The target is a MarR family transcriptional regulator from Bacteria, one of a family of DNA-binding proteins. Its site poses a mixed chemical problem. Leu109, Phe112, Met113 and Met116 offer a greasy helical surface, Tyr26, Tyr97 and Tyr101 add aromatic rings with polar hydroxyls, and Lys94, Lys102, Lys117 and Glu108 place charges around them. A binder must cover the grease and also answer the charges. The starting minibinder, 68 residues in three helices, met the site with many phenylalanines and with salt bridges from Arg12 to Glu108, Glu46 to Lys117 and Asp61 to Lys102.

All structures and outcomes here were computed, not measured, and no effect has been tested in the laboratory.

Target sequence: MGDRYEELKEVLSANEALAIICYNKYHHKGLINCTRVSEMIKVPINKVKDTCVKLEEMKVLKIHRTGYDMEVEMLDQDDTHTRHIIDEVIWDNKQEYGKIYKKLITAELVDFMNYMK
Starting binder, the first template: DKEEKIKEFKKRAKAFTKHFPFPEKFFEKFIKVFEEEESEDFEKFEKEMEEIIAEFEKESDKYFEKNL

Folding the sequences together gives this model.
């Protein structure tokens, strides 16, 4: 029996997973576009998709394929075990998570600035 | 549609700050610069916006060090 706890922590610690967690926490939960995640944090789209497939296998999120894009929805973490792992991953990766949050907010400010041009 | 662009941005900013108010003052500063900028001097406008973004990045570093 493998160490499922350590495997889940490792997958969730990837920058694209942290970005999905951050997006879900601060963007009003719903569908998260994987292409948008890839663009915001400069991670190849195939890496984002591979990580999402792993997270779906681990029952952290559900993948919706609508046309060309992969969209994901974080599942309710009624299971307190998974919720605690996510909180622990955020804490253990707090500097990188903070950088991702800054990128997310900065992208919003830059997008708005560009709309004014 | 300056007015419509501001309305859209306020809606998005409200979503970001609903449960986490730290960035609220930076969104407010951003909106204020946009509302007050009537000049066609886009270089000045961009500089002011970039200064707010730089301040946000600096203060967010402090915030996450303190609140994590």
């Amino acid at each position: 029996m493998g160490d499922r706890y350590e495997e889940l922590k490792e997958v969730l610690s990837a920058n694209e997973a942290l970005a999905i967690i951050c997006y879900n926490k601060y963007h009003h939960k719903g569908l998260i576009n994987c292409t948008r995640v890839s663009e915001m944090i400069k991670v190849p789209i195939n890496k984002v998709k591979d990580t999402c497939v792993k997270l779906e296998e681990m029952k952290v999120l559900k993948i919706h394929r609508t046309g060309y894009d992969m969209e994901v929805e974080m599942l309710d973490q009624d299971d307190t075990h998974t919720r605690h792992i996510i909180d622990e991953v955020i804490w253990d990766n707090k500097q990188e998570y903070g950088k991702i949050y800054k990128k997310l907010i900065t992208a919003e400010l830059v997008d708005f600035m560009n709309y004014m041009k | 549609d300056k007015e419509e662009k501001i309305k859209e941005f306020k809606k998005r900013a409200k979503a970001f700050t609903k449960h986490f108010p730290f960035p609220e003052k930076f969104f407010e500063k951003f909106i204020k610069v946009f509302e007050e900028e009537e000049s066609e001097d886009f270089e000045k406008f961009e500089k002011e916006m970039e200064e707010i973004i730089a301040e946000f990045e600096k203060e967010s570093d402090k915030y996450f060090e303190k609140n994590l």

### Trial 1: positions 16, 49 and 56

The mutations were phenylalanine 16 to leucine on helix 1, and methionine 49 to phenylalanine and phenylalanine 56 to tryptophan on helix 3. Together they were predicted to bind better, and the triple mutant became the template. Phe16 had packed on target Tyr26, His27, Leu104, Ile105 and Glu108; Leu16 kept only the last three, while its backbone hydrogen-bonded to Tyr101. Phe49 stayed on Met113. Trp56 kept Lys102 and Ile105 and added Leu109 and a hydrogen bond to Thr106. Tryptophan's larger, partly polar side chain may have helped, but the three effects were not separated.

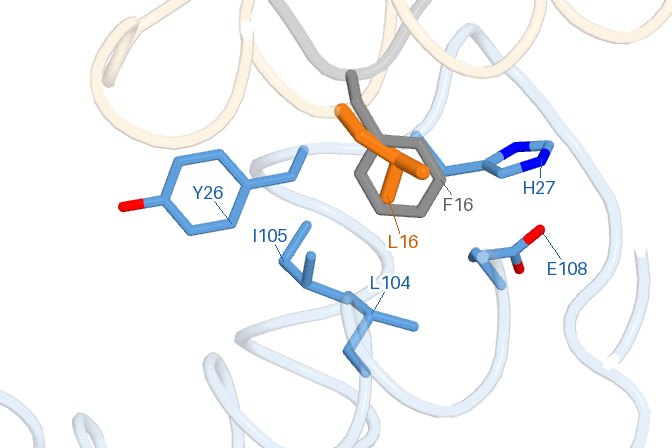
Phenylalanine 16 to leucine, with the old side chain in gray, the new one in orange and target residues Tyr26, His27, Leu104, Ile105 and Glu108 in blue. The close-ups each come from a single predicted structure, whose polar contacts are dashed; some don't hold up in repeat predictions, and the text doesn't count them.

### Trial 2: positions 15, 27 and 68

Alanine 15 became glutamate on helix 1, phenylalanine 27 became glutamate on helix 2, and leucine 68 became phenylalanine at the C-terminus. The combination was predicted to bind far worse, so the template stood. The model no longer placed the binder confidently, leaving no new contacts to interpret. In the template, Phe27 had packed on Ile105 and Leu109, Leu68 on Lys94 and Gln95, and Ala15 had only grazed Tyr26 and His28. A charge at position 27, facing greasy residues, is a plausible culprit, though not an isolated one.

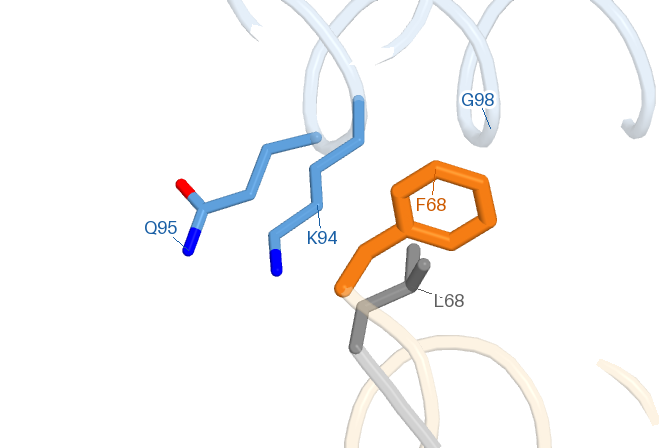
Leucine 68 to phenylalanine, laid onto the earlier design's pose, near target Lys94, Gln95 and Gly98.

### Trial 3: positions 16, 27 and 42

This trial combined leucine 16 back to phenylalanine, phenylalanine 27 to leucine and, on helix 3, phenylalanine 42 to valine. The set was predicted to be strongly deleterious and was dropped. Again no reliable placement emerged. The template's Phe27 had covered Ile105 and Leu109, and its Phe42 had covered Met116 and Lys117. Leucine and valine are smaller than phenylalanine, so lost greasy surface may have contributed; the share of each mutation is unknown.

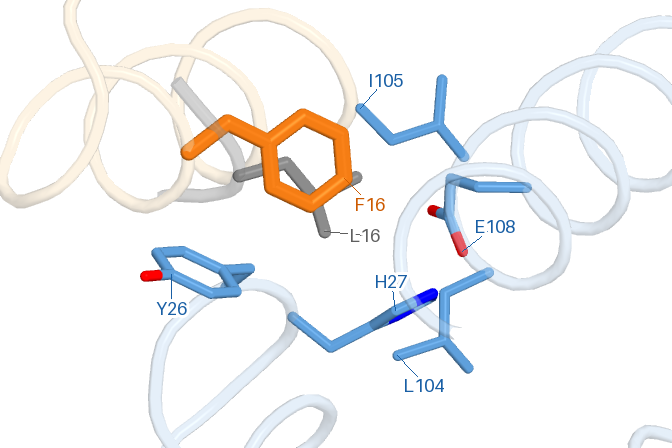
Leucine 16 to phenylalanine, beside target Tyr26, His27, Leu104, Ile105 and Glu108.

### Trial 4: positions 15, 23 and 64

Alanine 15 to glutamate was tried again, now with proline 23 to glutamine at the start of helix 2 and phenylalanine 64 to tryptophan near the end of helix 3. Predicted binding was greatly improved, and this design became the template. Pro23 had packed on Tyr101 and Ile105; Gln23 hydrogen-bonded to Tyr101 instead. Phe64 had packed on Tyr101 and Lys102, whereas Trp64 reached Tyr97, Gly98 and Tyr101. Glu15 made no steady contact. A polar partner for a tyrosine and a broader aromatic side chain both suit this area, but credit cannot be divided among the three.

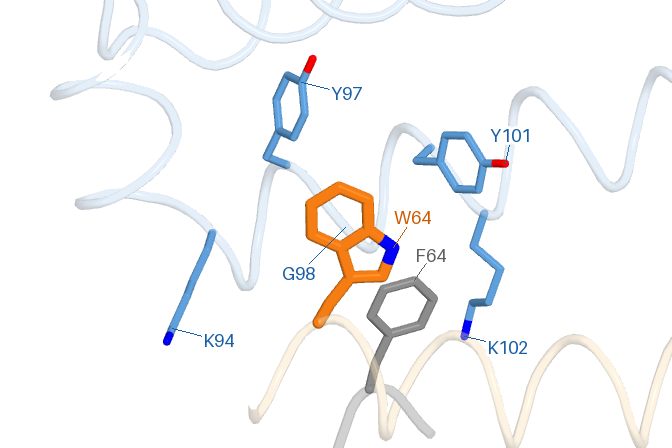
Phenylalanine 64 to tryptophan, near target Lys94, Tyr97, Gly98, Tyr101 and Lys102.

### Trial 5: positions 27, 37 and 57

The mutations were phenylalanine 27 to methionine, glutamate 37 to methionine in a loop, and glutamate 57 to glutamine on helix 3. The trio was predicted to destabilize the complex severely, and the template was kept. Glu57 had packed on Lys102 and hydrogen-bonded to Thr106, but Phe27 had only brushed Leu109 and Glu37 had touched nothing steadily. With the mutant's placement uncertain, these modest contacts do not explain so large a loss.

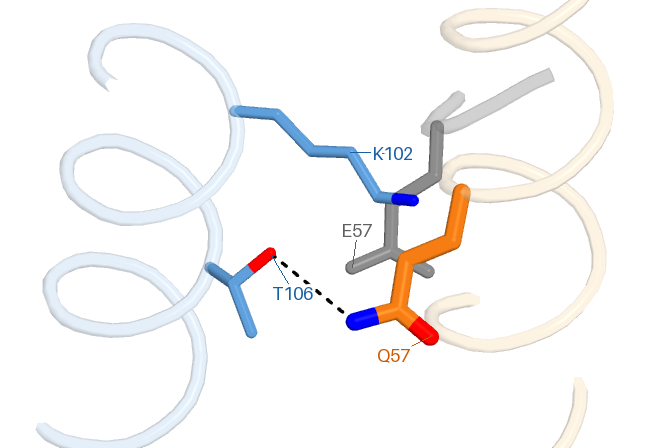
Glutamate 57 to glutamine, with target Lys102 and Thr106.

### Trial 6: positions 9, 12 and 57

Phenylalanine 9 to valine and arginine 12 to histidine, both on helix 1, were joined by glutamate 57 to aspartate. Predicted binding was sharply reduced, and the mutations were not carried forward. In the template, Phe9 packed on Leu109 and Phe112, while Arg12 formed a salt bridge with Glu108 and its side chain hydrogen-bonded to the backbone of Tyr26. Valine offers less greasy surface and histidine a less dependable positive charge; either could have hurt, but the model gave no trustworthy mutant pose.

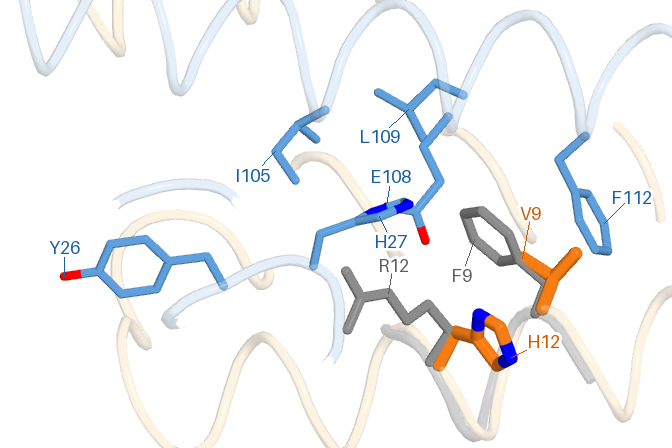
Arginine 12 to histidine and phenylalanine 9 to valine, laid onto the earlier design's pose, near target Tyr26, His27, Ile105, Glu108, Leu109 and Phe112.

### Trial 7: positions 6, 12 and 30

Arginine 12 to histidine returned, this time with isoleucine 6 to valine on helix 1 and phenylalanine 30 to tyrosine on helix 2. This set too was predicted to bind far worse, and the template did not change. Ile6 had packed on Met116 and Phe30 on Leu109. The only mutation shared with the previous trial was at Arg12, which fits a need for its firm positive charge opposite Glu108, without proving it.

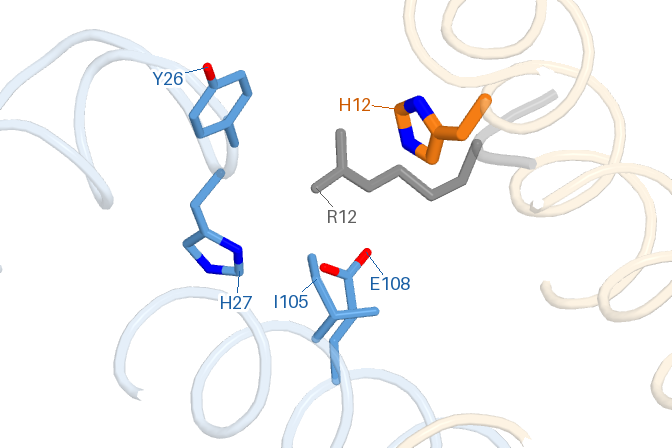
Arginine 12 to histidine, laid onto the earlier design's pose, with target Tyr26, His27, Ile105 and Glu108.

### Trial 8: positions 57 and 68

Two mutations seen before were paired: glutamate 57 to glutamine and leucine 68 to phenylalanine. The pair was predicted to be beneficial and became the template. Gln57 kept both the packing on Lys102 and the hydrogen bond to Thr106. Leu68 had merely grazed Lys94; Phe68 packed on Trp91 and Lys94, and its backbone hydrogen-bonded to Lys94. The larger aromatic side chain probably suited this edge, though the two mutations were not tested apart.

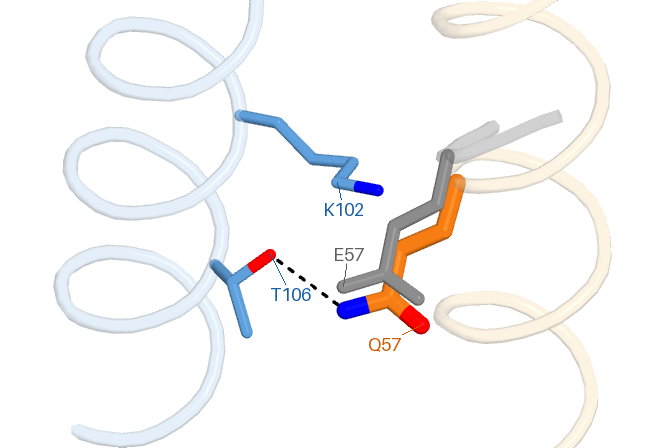
Glutamate 57 to glutamine, with target Lys102 and Thr106.

### Trial 9: positions 25 and 39

Lysine 25 to proline on helix 2 was combined with serine 39 to lysine in a loop. Predicted binding was unchanged, and the template was retained. Neither position touched the target steadily before or after, which fits the flat result. Arg12 lost its packing on His28 at no evident cost.

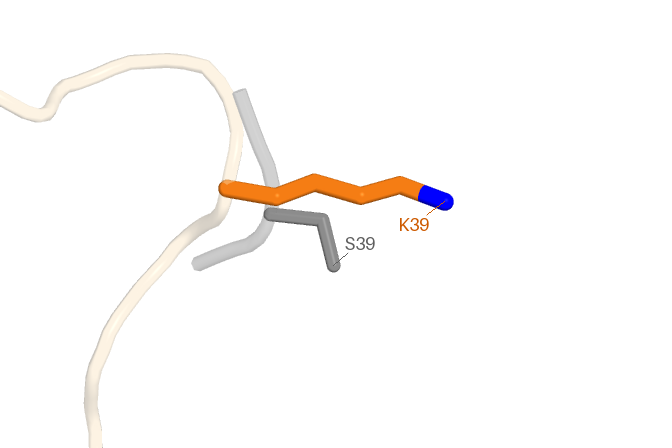
Serine 39 to lysine, with no target residue close enough to be drawn.

### Trial 10: positions 9, 20 and 34

Three phenylalanines changed: phenylalanine 9 to isoleucine on helix 1, phenylalanine 20 to leucine in the following loop, and phenylalanine 34 to leucine on helix 2. The outcome was a large predicted loss, and the template stood. Phe9 had covered Leu109 and Phe112, Phe20 had covered Tyr26 and Tyr101, and Phe34 had covered Met116. The replacements were still greasy but lacked aromatic rings, which may be what mattered.

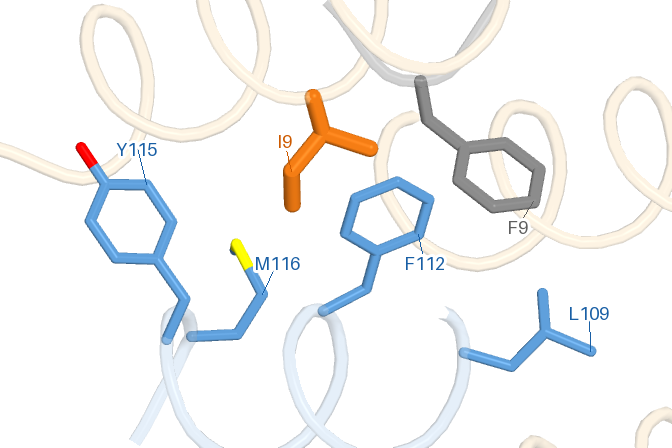
Phenylalanine 9 to isoleucine, near target Leu109, Phe112, Tyr115 and Met116.

### Trial 11: positions 25 and 50

Lysine 25 to proline reappeared alongside glutamate 50 to leucine on helix 3. The pair was predicted to be neutral, and the template remained. Glu50 had scarcely met Met113, while Leu50 packed on it. That greasy match was chemically sensible, yet brought no predicted gain.

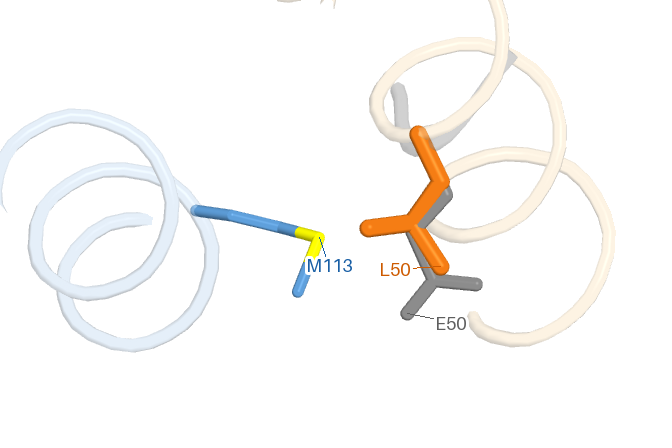
Glutamate 50 to leucine, beside target Met113.

### Trial 12: positions 30, 54 and 60

Phenylalanine 30 to methionine was joined by alanine 54 to lysine and serine 60 to alanine, both on helix 3. Predicted binding was essentially the same, so the template was not replaced. Met30 still packed on Leu109, as a flexible greasy side chain could. Position 54 made no steady contact in either design, and Ser60 had given up only a marginal touch on Tyr101 and Lys102.

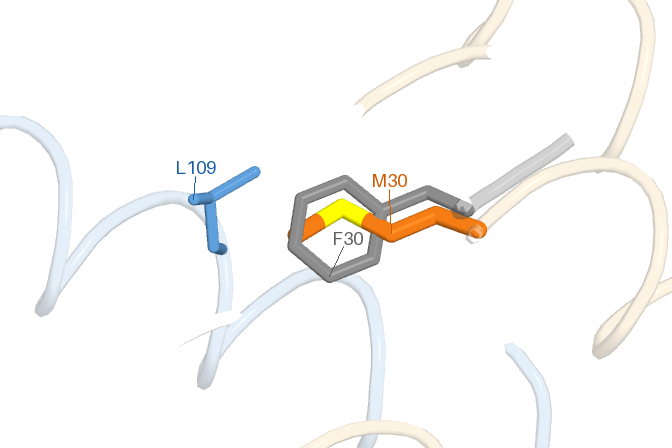
Phenylalanine 30 to methionine, with target Leu109.

### Trial 13: positions 30, 34 and 64

The mutations were phenylalanine 30 to arginine, phenylalanine 34 to serine and tryptophan 64 back to phenylalanine. The combination was predicted to be highly deleterious and was set aside. Phe30 had packed on Leu109, Phe34 on Met116, and Trp64 on Tyr97, Gly98 and Tyr101. Putting a charged and a small polar side chain against greasy residues is a likely problem, but the model offered no confident mutant pose to confirm it.

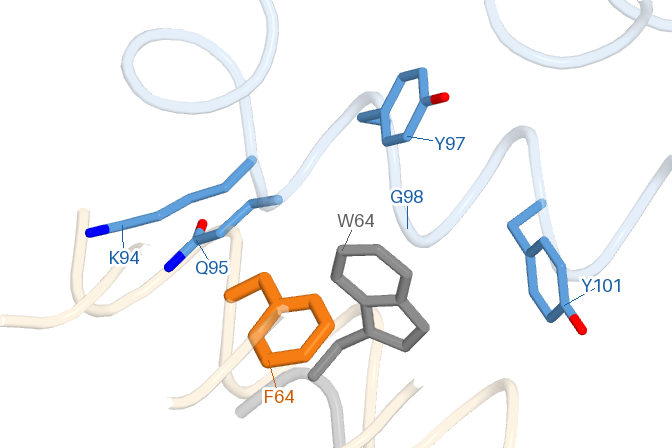
Tryptophan 64 to phenylalanine, laid onto the earlier design's pose, near target Lys94, Gln95, Tyr97, Gly98 and Tyr101.

### Trial 14: positions 12 and 20

Arginine 12 to asparagine was paired with phenylalanine 20 to tryptophan. The double mutant was predicted to bind far worse, leaving the template in place. Asparagine carries no charge, so it could not replace the salt bridge from Arg12 to Glu108. Phe20 had packed on Tyr26 and Tyr101, and whether tryptophan also did harm there remains open.

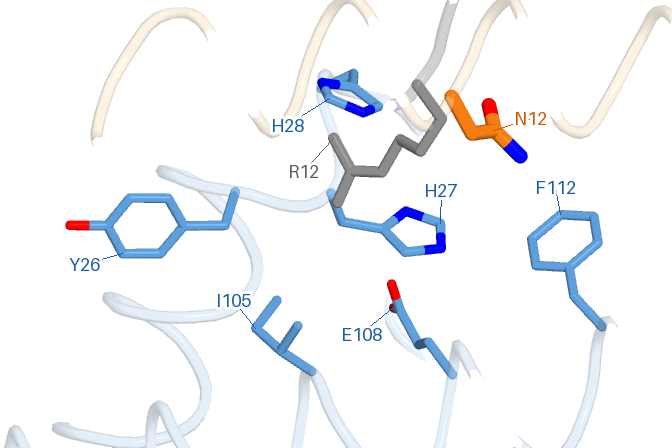
Arginine 12 to asparagine, near target Tyr26, His27, His28, Ile105, Glu108 and Phe112.

### Trial 15: positions 61 and 68

Aspartate 61 to glutamine on helix 3 came with phenylalanine 68 to tryptophan. Predicted binding was greatly reduced, and the template held. Asp61 had formed a salt bridge with Lys102, which neutral glutamine cannot do. Phe68 had packed on Trp91 and Lys94; tryptophan's extra bulk may not have suited that spot, but the trial does not separate the two.

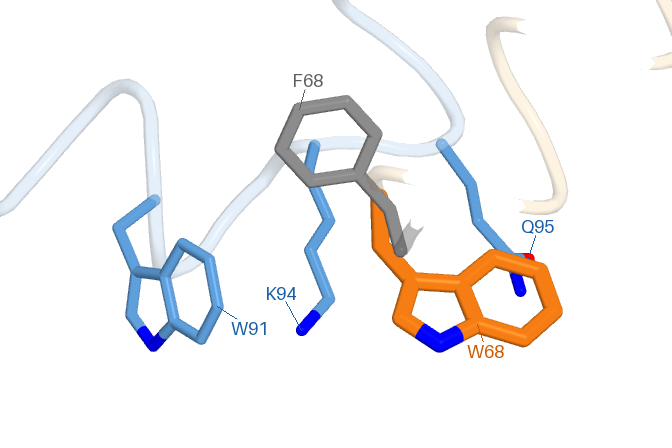
Phenylalanine 68 to tryptophan, laid onto the earlier design's pose, near target Trp91, Lys94 and Gln95.

### Trial 16: positions 56, 57 and 68

Three positions went back to their starting residues: tryptophan 56 to phenylalanine, glutamine 57 to glutamate and phenylalanine 68 to leucine. Together they were predicted to destabilize the complex strongly, and the template was unchanged. Trp56 had packed on Tyr101, Lys102 and Ile105, and Phe68 on Trp91 and Lys94. Losing aromatic surface at both may have contributed, yet earlier templates had carried each of these residues, so the contacts do not fully explain the size of the drop.

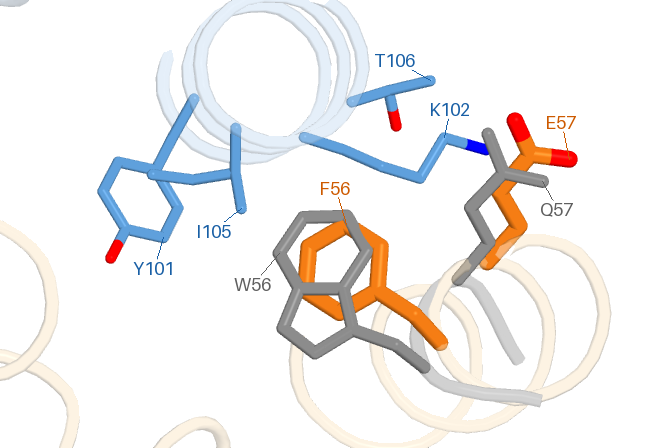
Tryptophan 56 to phenylalanine and glutamine 57 to glutamate, with target Tyr101, Lys102, Ile105 and Thr106.

The best design overall was therefore the one from trial 8, predicted to bind far better than the start.

Final binder: DKEEKIKEFKKRAKELTKHFPFQEKFFEKFIKVFEEEESEDFEKFEKEFEEIIAEWQKESDKYWEKNF

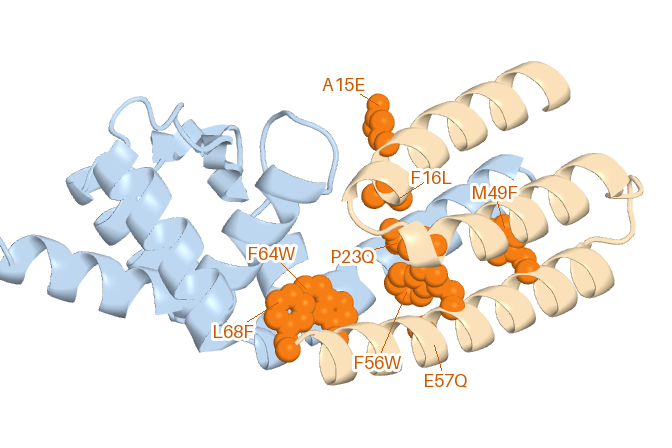
The whole final complex, with the target in pale blue, the binder in pale orange and the side chains that differ from the start as orange spheres.

### What this target wants from a binder

The predictions favor a greasy, largely aromatic core framed by matched charges. Phe9 and Phe34 serve Leu109, Phe112 and Met116, and every set that replaced either one fared far worse. Position 30 needs a greasy side chain, but not necessarily an aromatic one, since methionine was tolerated. Around Tyr97 and Tyr101, the best design used Trp56, Trp64 and Phe20, with Gln23 as a polar partner for Tyr101. Phe68 suited the edge formed by Trp91 and Lys94.

Among the charges, Arg12 opposite Glu108 has the most consistent support: histidine, twice, and asparagine all appeared in sets with large predicted losses. Asp61 opposite Lys102 looks worth keeping on thinner evidence, and Glu46 opposite Lys117 was never varied. Position 57 accepted glutamine in a successful pair.

The predictions advise against putting charge on the greasy face, trimming its phenylalanines, or removing Arg12. Position 27 also merits caution, because all three sets that changed it failed by a wide margin, though its contacts were too slight in the later template to say why. Positions 25, 39 and 54, which do not touch the target, appear free to vary, at least in the ways tried. Most mutations were tested in groups, so these preferences are better treated as starting hypotheses than as settled rules.